The target was a MerR family transcriptional regulator from Limosilactobacillus.

Target sequence: MSAERGSLFKKMVEENSLRISLKELSTASGVSGRQLRYWEEKGFIKSEQSQAGKAHKYTLQTMFKVISIKDLLDQGYTLAKATEIIGQHQHVRHAIRQFVRDNLLKIQEDNDGVQMNIGQLTDHPEYDVEVQITTSQENVNLRLVPHRQRKSEKNGHKN

Starting minibinder sequence: MKLSEIFFPYIFYILMQLALLKIILFGGGGSEEAVEKLAEETEEEFIEIVKDNDPDRVKRLGKNLKPVVKILYKNFKKLQ

Backbone model:
């Protein structure tokens, strides 16, 4: 029901406060703690404010950035170039993050897995794309389903 | 630079966020075995989605998904 969507959304907002340690960031990314401290010192990444005398903490956004930089380094880019590439595509990263957050409210889970409606096709607006991720299948499945979200609506706005 | 080279880590990000959603829906009550299974399945799905890419890149990035899922679980439980 709509109350369930509001409750899930509130939980998602609260998880934006997830913080991880330097050790966890190193484990998640495969970048040594010493190298991560160097990147922080040079301003390529930032830690979140913490209580005085406490170890630095990092957001999930920083974890993704570090993983992305490491991936580019492994392909032979320099740190400076990798950081530049990540910065040039910040709008793409932001757009994907917003898309994922907005669609987490639409995710449905049952015994077979997870279903997520990711919105209308531009060229065929009579359809939505539904993503199905199942525990019994090896693949992510895409389906076209009839667009039915606008019950009382006029065309147009999402707000 | 190729769009596929930029897009590749976003598949990782999407699967990371879906794993976090599953952890939230579990309410942080999953057993250690259930978390390990989620981590393994998330990595397997990443590899399957991107298997036609550079195999060294797939292997290097894919191996990070299990630790990420476990870190997400651990830190979500702290917030409960």
């Amino acid at each position: 029901m709509s109350a369930e969507r509001g409750s899930l959304f509130k939980k998602m907002v609260e998880e934006n406060s997830l913080r991880i340690s330097l050790k966890e960031l190193s484990t998640a990314s495969g970048v040594s703690g010493r190298q991560l401290r160097y990147w922080e010192e040079k301003g390529f990444i930032k830690s979140e404010q913490s209580q005085a005398g406490k170890a630095h903490k990092y957001t999930l956004q920083t974890m993704f950035k570090v993983i992305s930089i490491k991936d580019l380094l492994d392909q032979g880019y320099t740190l400076a170039k990798a950081t530049e590439i990540i910065g040039q595509h910040q709008h793409v990263r932001h757009a994907i993050r917003q898309f994922v957050r907005d669609n987490l409210l639409k995710i449905q889970e049952d015994n077979d897995g997870v279903q997520m409606n990711i919105g209308q096709l531009t060229d065929h607006p009579e359809y939505d794309v539904e993503v199905q991720i199942t525990t019994s299948q090896e693949n992510v499945n895409l389906r076209l389903v009839p667009h039915r979200q606008r019950k009382s609506e006029k065309n147009g706005h999402k707000n | 630079m190729k769009l596929s080279e930029i897009f590749f880590p976003y598949i990782f990000y999407i699967l990371m966020q879906l794993a976090l959603l599953k952890i939230i829906l579990f309410g942080g009550g999953g057993s250690e075995e259930a978390v390990e299974k989620l981590a393994e399945e998330t990595e397997e799905e990443f590899i399957e989605i991107v298997k036609d890419n550079d195999p060294d890149r797939v292997k290097r990035l894919g191996k990070n998904l299990k630790p990420v899922v476990k870190i997400l679980y651990k830190n979500f439980k702290k917030l409960q």

All structures and outcomes below were computed from predicted interfaces, not measured.

## Variant 1: Glu5Asp and Phe26Met

Predicted affinity rose when Glu5Asp and Phe26Met were introduced into the starting binder. In helix 1, Glu5 had only grazed target Gln75 and Tyr77, whereas the shorter aspartate formed a hydrogen bond with Tyr77. Binder position 26 made no persistent contact before or after, so the new bond was the likelier cause, although neither substitution was tested alone. This variant became the working design.

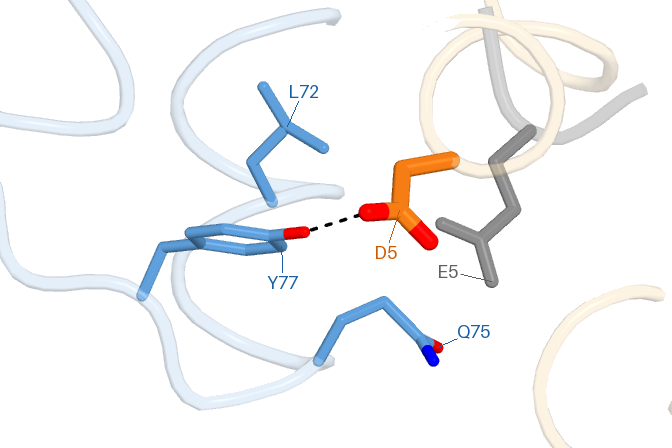
Glu5Asp is shown with the old side chain in gray, the new one in orange, and target Leu72, Gln75 and Tyr77 in blue. Only one of the repeated predictions is pictured each time, with dashes for its possible hydrogen bonds; some don't hold up in repeat predictions, and the text doesn't count them.

## Variant 2: Tyr13Gln and Leu79Ala

With Tyr13Gln and Leu79Ala, predicted affinity fell sharply, and both were discarded. Tyr13, in helix 1, had rested against target Phe64, Arg93, Ile96 and Arg97; glutamine retained only Phe64. In helix 3, Leu79 had contacted target Ser17 and Leu18, while alanine merely brushed Met12 and Leu18. Losing nonpolar surface at two separate patches probably accounted for the large drop.

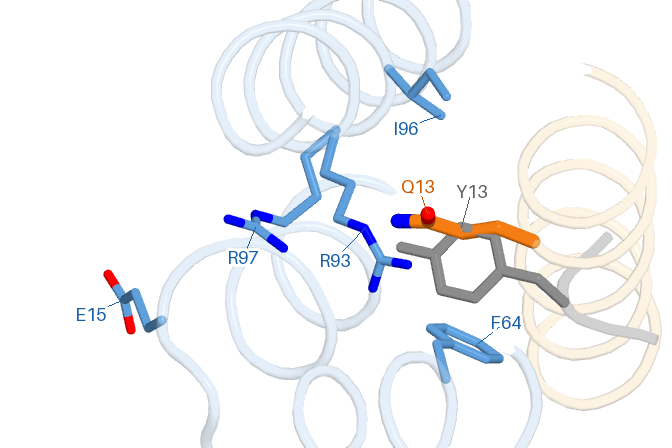
Tyr13Gln is shown with target Glu15, Phe64, Arg93, Ile96 and Arg97.

## Variant 3: Phe7Glu and Pro67Asn

Phe7Glu with Pro67Asn was superior by the score, and both entered the working design. Asn67, in helix 3, settled against target Thr27, which proline had scarcely reached. Neither residue at binder position 7 engaged the target consistently, and contacts elsewhere were both gained and lost. Replacing proline restores a backbone hydrogen-bond donor and may have steadied the helix, but that contribution was not isolated.

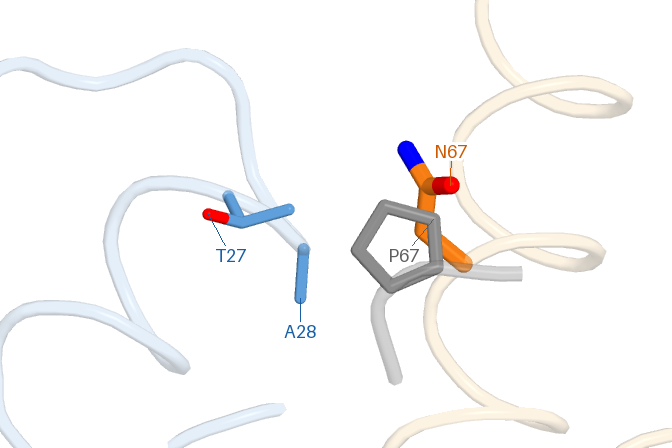
Pro67Asn appears beside target Thr27 and Ala28.

## Variant 4: Gln17Arg and Lys37Arg

Predicted binding was essentially unchanged by Gln17Arg and Lys37Arg, which were not retained. In helix 1, Gln17 had lightly touched target Val100. Arginine formed a salt bridge with target Glu15 but also lay against the positively charged Arg97, so attraction and repulsion may have cancelled. Binder position 37, in helix 2, had no stable contact in either form.

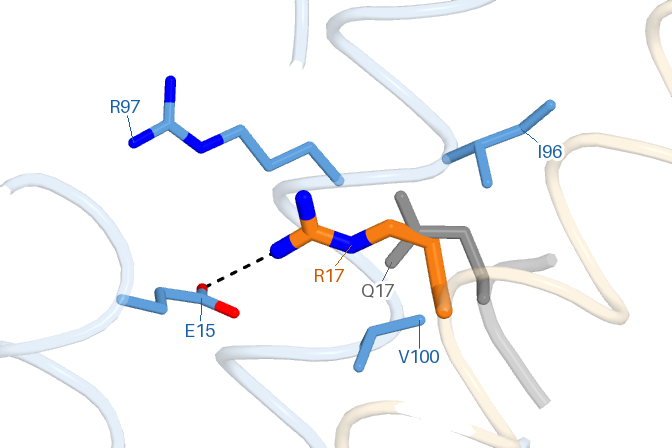
Gln17Arg is drawn with target Glu15, Ile96, Arg97 and Val100.

## Variant 5: Tyr13His and Asn75Gly

Tyr13His and Asn75Gly together reduced predicted binding and were rejected. The smaller histidine ring preserved contact with target Phe64 and Arg93 but lost Ile96 and the hydrogen bond to Arg97. In helix 3, glycine removed the hydrogen bond from binder Asn75 to target Glu24. Either loss could have mattered, as could the tendency of glycine to destabilize helices.

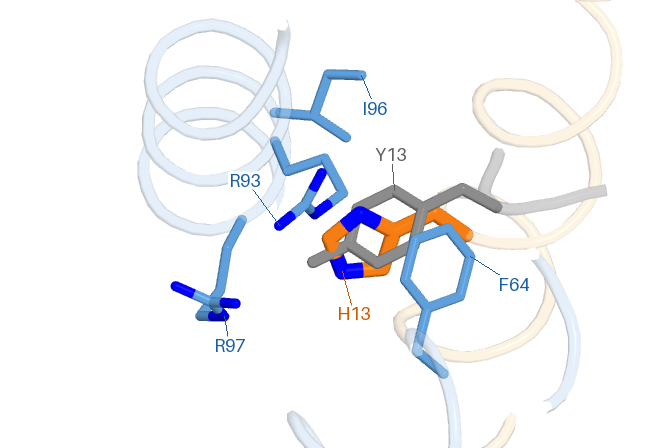
Tyr13His is shown among target Phe64, Arg93, Ile96 and Arg97.

## Variant 6: Tyr13Asp and Arg57His

The variant carrying Tyr13Asp and Arg57His was inferior by the score and was set aside. Asp13 formed salt bridges with target Arg93 and Arg97 but gave up the tyrosine's contacts with Phe64 and Ile96. In helix 3, His57 hydrogen-bonded to target Asp71 and Gln75, whereas arginine had made a salt bridge with Asp71. The new polar interactions apparently did not compensate for the missing aromatic ring, the lost charge pair, or both.

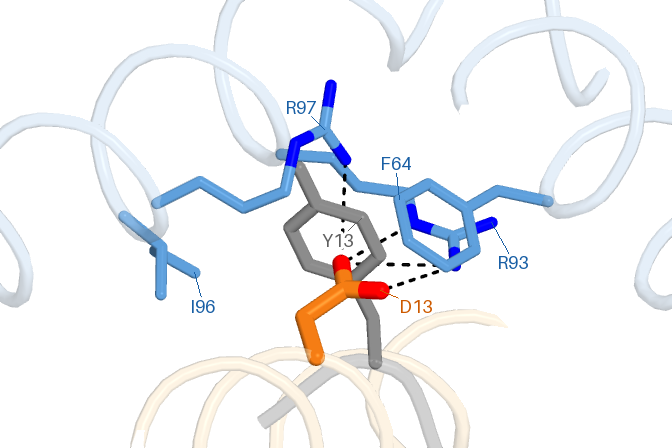
Target Phe64, Arg93, Ile96 and Arg97 are drawn around the binder's Tyr13Asp.

## Variant 7: Lys22Thr and Leu25Ala

Lys22Thr and Leu25Ala left predicted affinity about the same, and the working design stood. Both lay late in helix 1, where neither lysine nor threonine at position 22 held a lasting contact. Leu25 had leaned on target Ile133, while alanine only skimmed target Leu8, suggesting that the leucine contact contributed little.

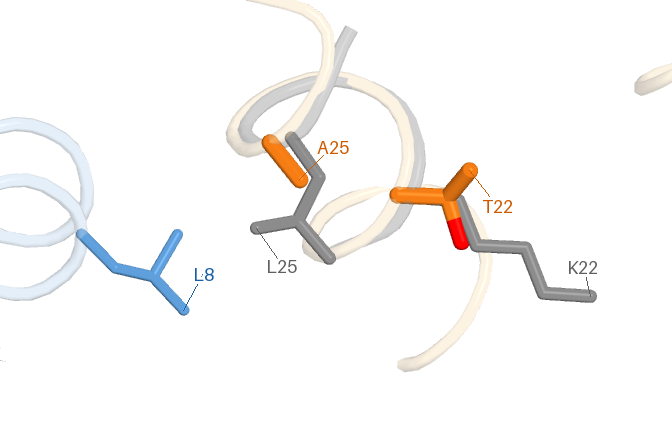
Leu25Ala and Lys22Thr are shown with target Leu8, with the old binder superimposed on the new pose.

## Variant 8: Ile24Val and Val68Phe

Predicted affinity was lower with Ile24Val and Val68Phe, so neither was kept. Val24, in helix 1, maintained the contact with target Met12. In helix 3, Phe68 reached target Leu60 as well as the Met63 already contacted by valine. The contacts did not explain the decline, although the bulky ring may have fitted poorly in a space suited to valine.

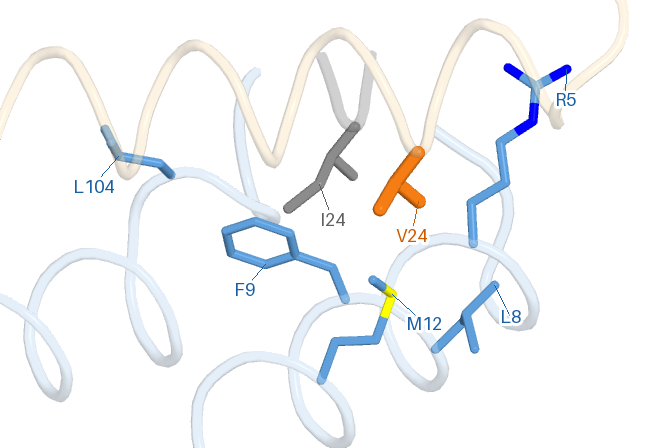
Ile24Val appears with target Arg5, Leu8, Phe9, Met12 and Leu104.

## Variant 9: Met16Asn and Asn64Leu

Met16Asn and Asn64Leu greatly reduced predicted binding and were dropped. In helix 1, Met16 had loosely contacted target Met63 and Phe64, and asparagine sat against Phe64. In helix 3, Leu64 engaged target Ser29, replacing glancing contacts with Ala28, Ser29 and Ile67. Binder Leu61 also lost target Asp71. Placing a polar, helix-disfavoring asparagine against an aromatic surface was a plausible cost, but its effect could not be separated from that of the leucine.

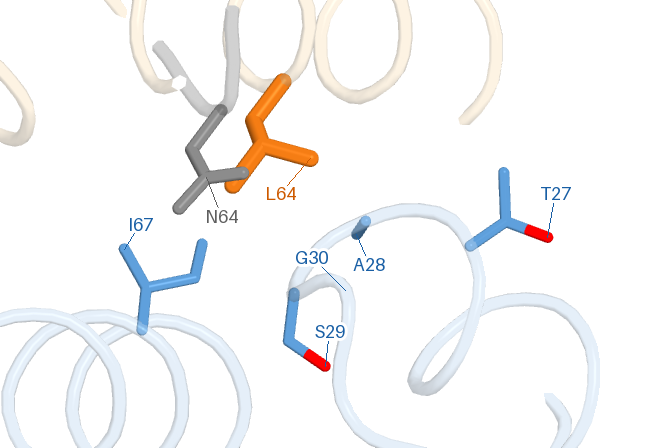
Asn64Leu is drawn with target Thr27, Ala28, Ser29, Gly30 and Ile67.

## Variant 10: Pro9Leu and Gln17Leu

Pro9Leu and Gln17Leu, both in helix 1, improved predicted binding and joined the working design. Pro9 had contacted target Phe64, whereas leucine lay against Ser68, Asp71 and Leu72. Gln17 had hardly reached target Val100, but leucine nestled among Phe9, Val13, Arg97 and Val100. Binder Met1 and Ile14 also gained contacts with target Leu144 and Leu142, respectively. Better filling of a largely hydrophobic pocket and removal of a helical proline may both have helped.

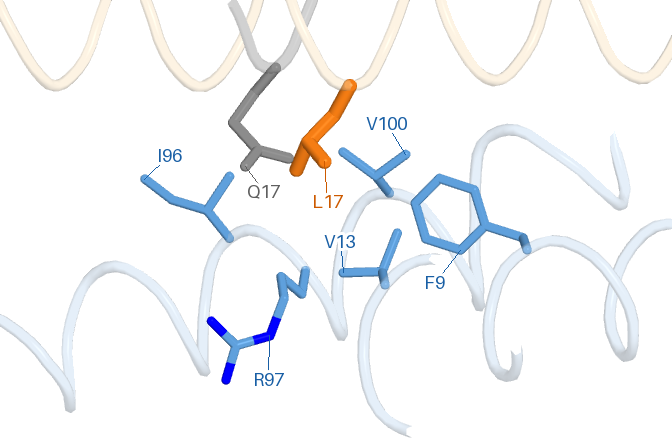
Gln17Leu is shown among target Phe9, Val13, Ile96, Arg97 and Val100.

## Variant 11: Met1His and Gly29Glu

Predicted affinity held steady with the loop substitutions Met1His and Gly29Glu, which were not adopted. Met1 had rested on target Leu121, His124 and Leu144, while histidine found no consistent partner. Binder position 29 lacked one throughout. The methionine's contacts therefore appeared dispensable, perhaps because a chain terminus tends to be mobile.

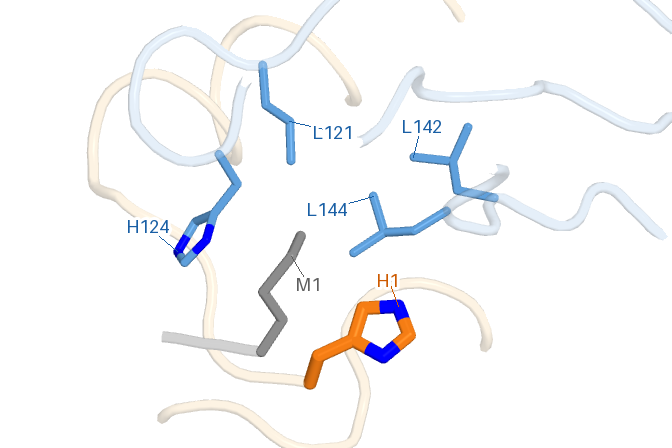
Met1His appears with target Leu121, His124, Leu142 and Leu144.

## Variant 12: Leu18Met and Glu41Asp

Leu18Met with Glu41Asp was comparable to the working design by the score and was not carried forward. Leu18, in helix 1, had contacted target Val131, Val140 and Leu142, none of which methionine held reliably. In helix 2, shortening Glu41 removed faint contacts with target Glu138 and Asn139. These losses suggested some tolerance along the target's strands.

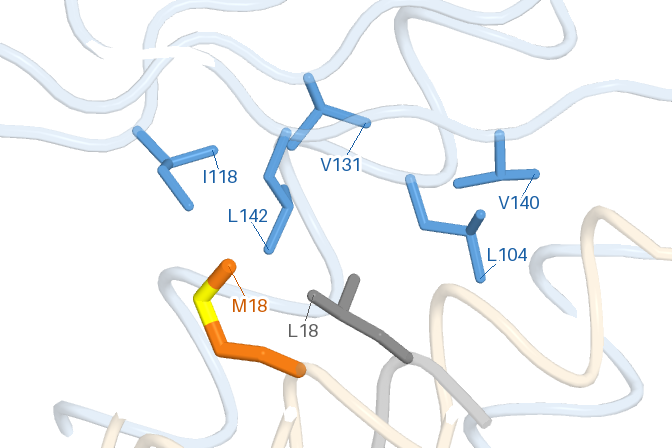
Leu18Met is drawn with target Leu104, Ile118, Val131, Val140 and Leu142.

## Variant 13: Ile6Met and Leu21Gln

Ile6Met and Leu21Gln, in helix 1, made no appreciable difference to predicted binding, and neither was retained. Met6 kept the contact with target His89 and added Ile85. Gln21 stayed against target Leu104 and hydrogen-bonded to the backbone of Val100, which may have offset its greater polarity. Against these gains, binder Leu15 and Leu18 lost contact with target Leu142.

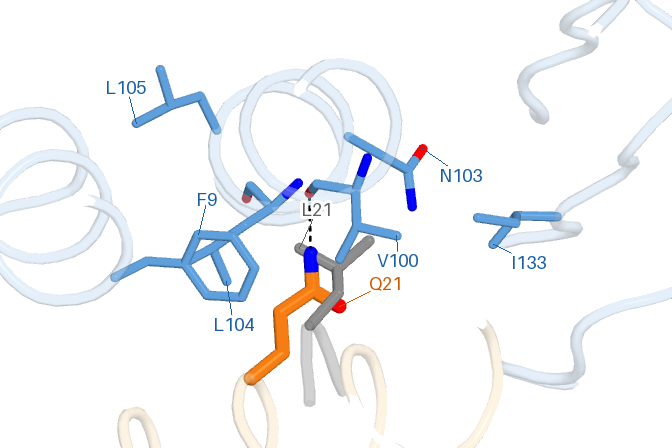
Leu21Gln is shown with target Phe9, Val100, Asn103, Leu104, Leu105 and Ile133.

## Variant 14: Leu3Phe and Asn64Ser

After Leu3Phe and Asn64Ser, predicted affinity was similar, so the working design was left as it was. In the N-terminal loop, Leu3 had no regular partner, and phenylalanine only brushed target Leu144. Ser64 exchanged the asparagine's weak contacts for a hydrogen bond to the backbone of target Ala28, while binder Asp5 lost target Leu72. A small polar residue thus seemed acceptable at this helix 3 position.

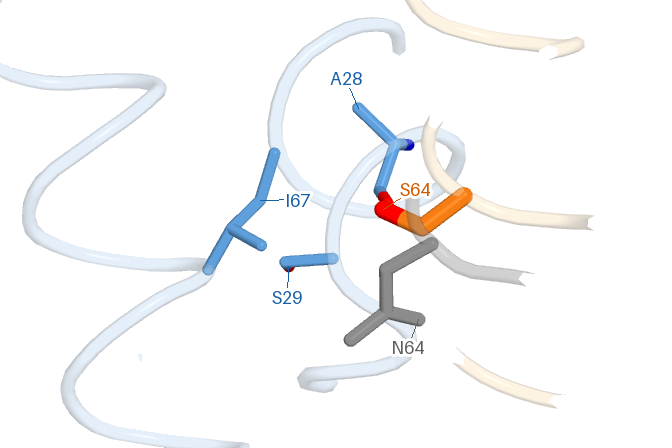
Asn64Ser appears beside target Ala28, Ser29 and Ile67.

## Variant 15: Met1His and Leu79Met

Pairing Met1His with Leu79Met left predicted binding effectively unchanged, and the pair was not kept. His1 again lost the terminal contacts, and the binder shifted, with helix 1 giving up some contact with target Val140 and Leu142. Met79 preserved the leucine's contacts with target Met12, Ser17 and Leu18, consistent with a site that accepted either long hydrophobic side chain.

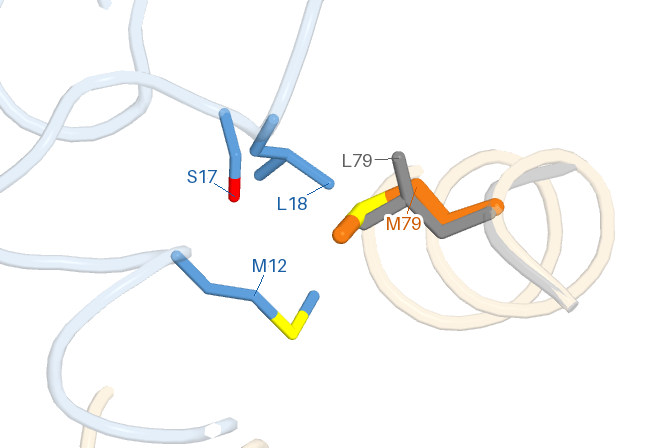
Leu79Met is shown with target Met12, Ser17 and Leu18, with the old binder overlaid on the new pose.

## Variant 16: Leu21Val and Glu45Leu

Leu21Val and Glu45Leu were together neutral by the score and were not adopted. Val21 contacted target Leu105 instead of Leu104. In helix 2, Glu45 had lain along target Asn141 and Leu142 and hydrogen-bonded to the latter's backbone; leucine only grazed Val140. Binder Leu18 also lost target Leu142, again suggesting that individual contacts with this strand mattered little.

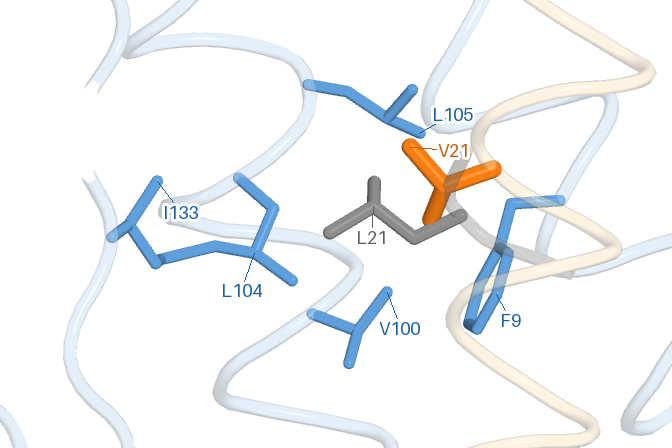
Leu21Val is drawn with target Phe9, Val100, Leu104, Leu105 and Ile133.

## Final design and interface preferences

Variant 10 was the best design overall, with much higher predicted affinity than the starting binder. It carried Glu5Asp, Phe7Glu, Pro9Leu, Gln17Leu, Phe26Met and Pro67Asn.

Final sequence: MKLSDIEFLYIFYILMLLALLKIILMGGGGSEEAVEKLAEETEEEFIEIVKDNDPDRVKRLGKNLKNVVKILYKNFKKLQ

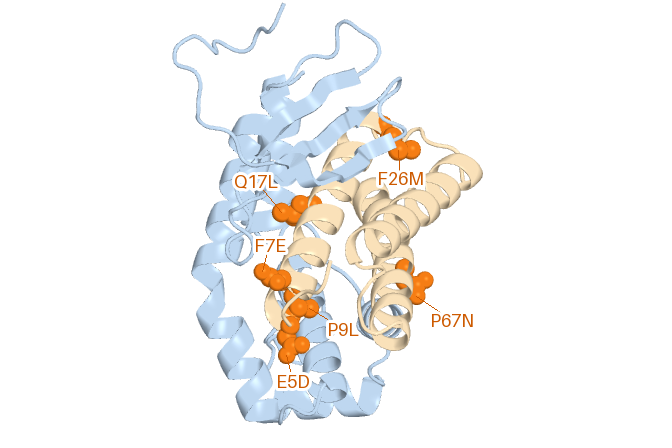
The final complex is shown with the target in pale blue, the binder in pale orange, and side chains that differ from the start as orange spheres.

The predictions favored an interface carried mainly by binder helices 1 and 3. In helix 1, they favored a short hydrogen-bond acceptor at position 5 facing target Tyr77, leucine at 9 near target Leu72, and leucine at 17 among target Phe9, Val13 and Val100. At binder position 13, they favored a large aromatic residue spanning target Phe64 and Ile96: every variant replacing this tyrosine had lower predicted affinity.

In helix 3, the favored design paired the basic Arg57, Arg60 and Lys74 with target Asp71, Asp74 and Glu24, respectively. It placed small polar residues at binder positions 64 and 67, a compact hydrophobic residue at 68, a hydrogen-bond donor at 75, and a long hydrophobic residue at 79. Binder positions 1, 18, 21 and 45 tolerated the changes tried.

Because substitutions were made in pairs, preferences at single positions remained inferences. Within that limit, the predictions argued against smaller polar residues at binder positions 13 and 16, histidine at 57, leucine at 64, a bulky ring at 68, and shortened side chains at 24, 75 and 79.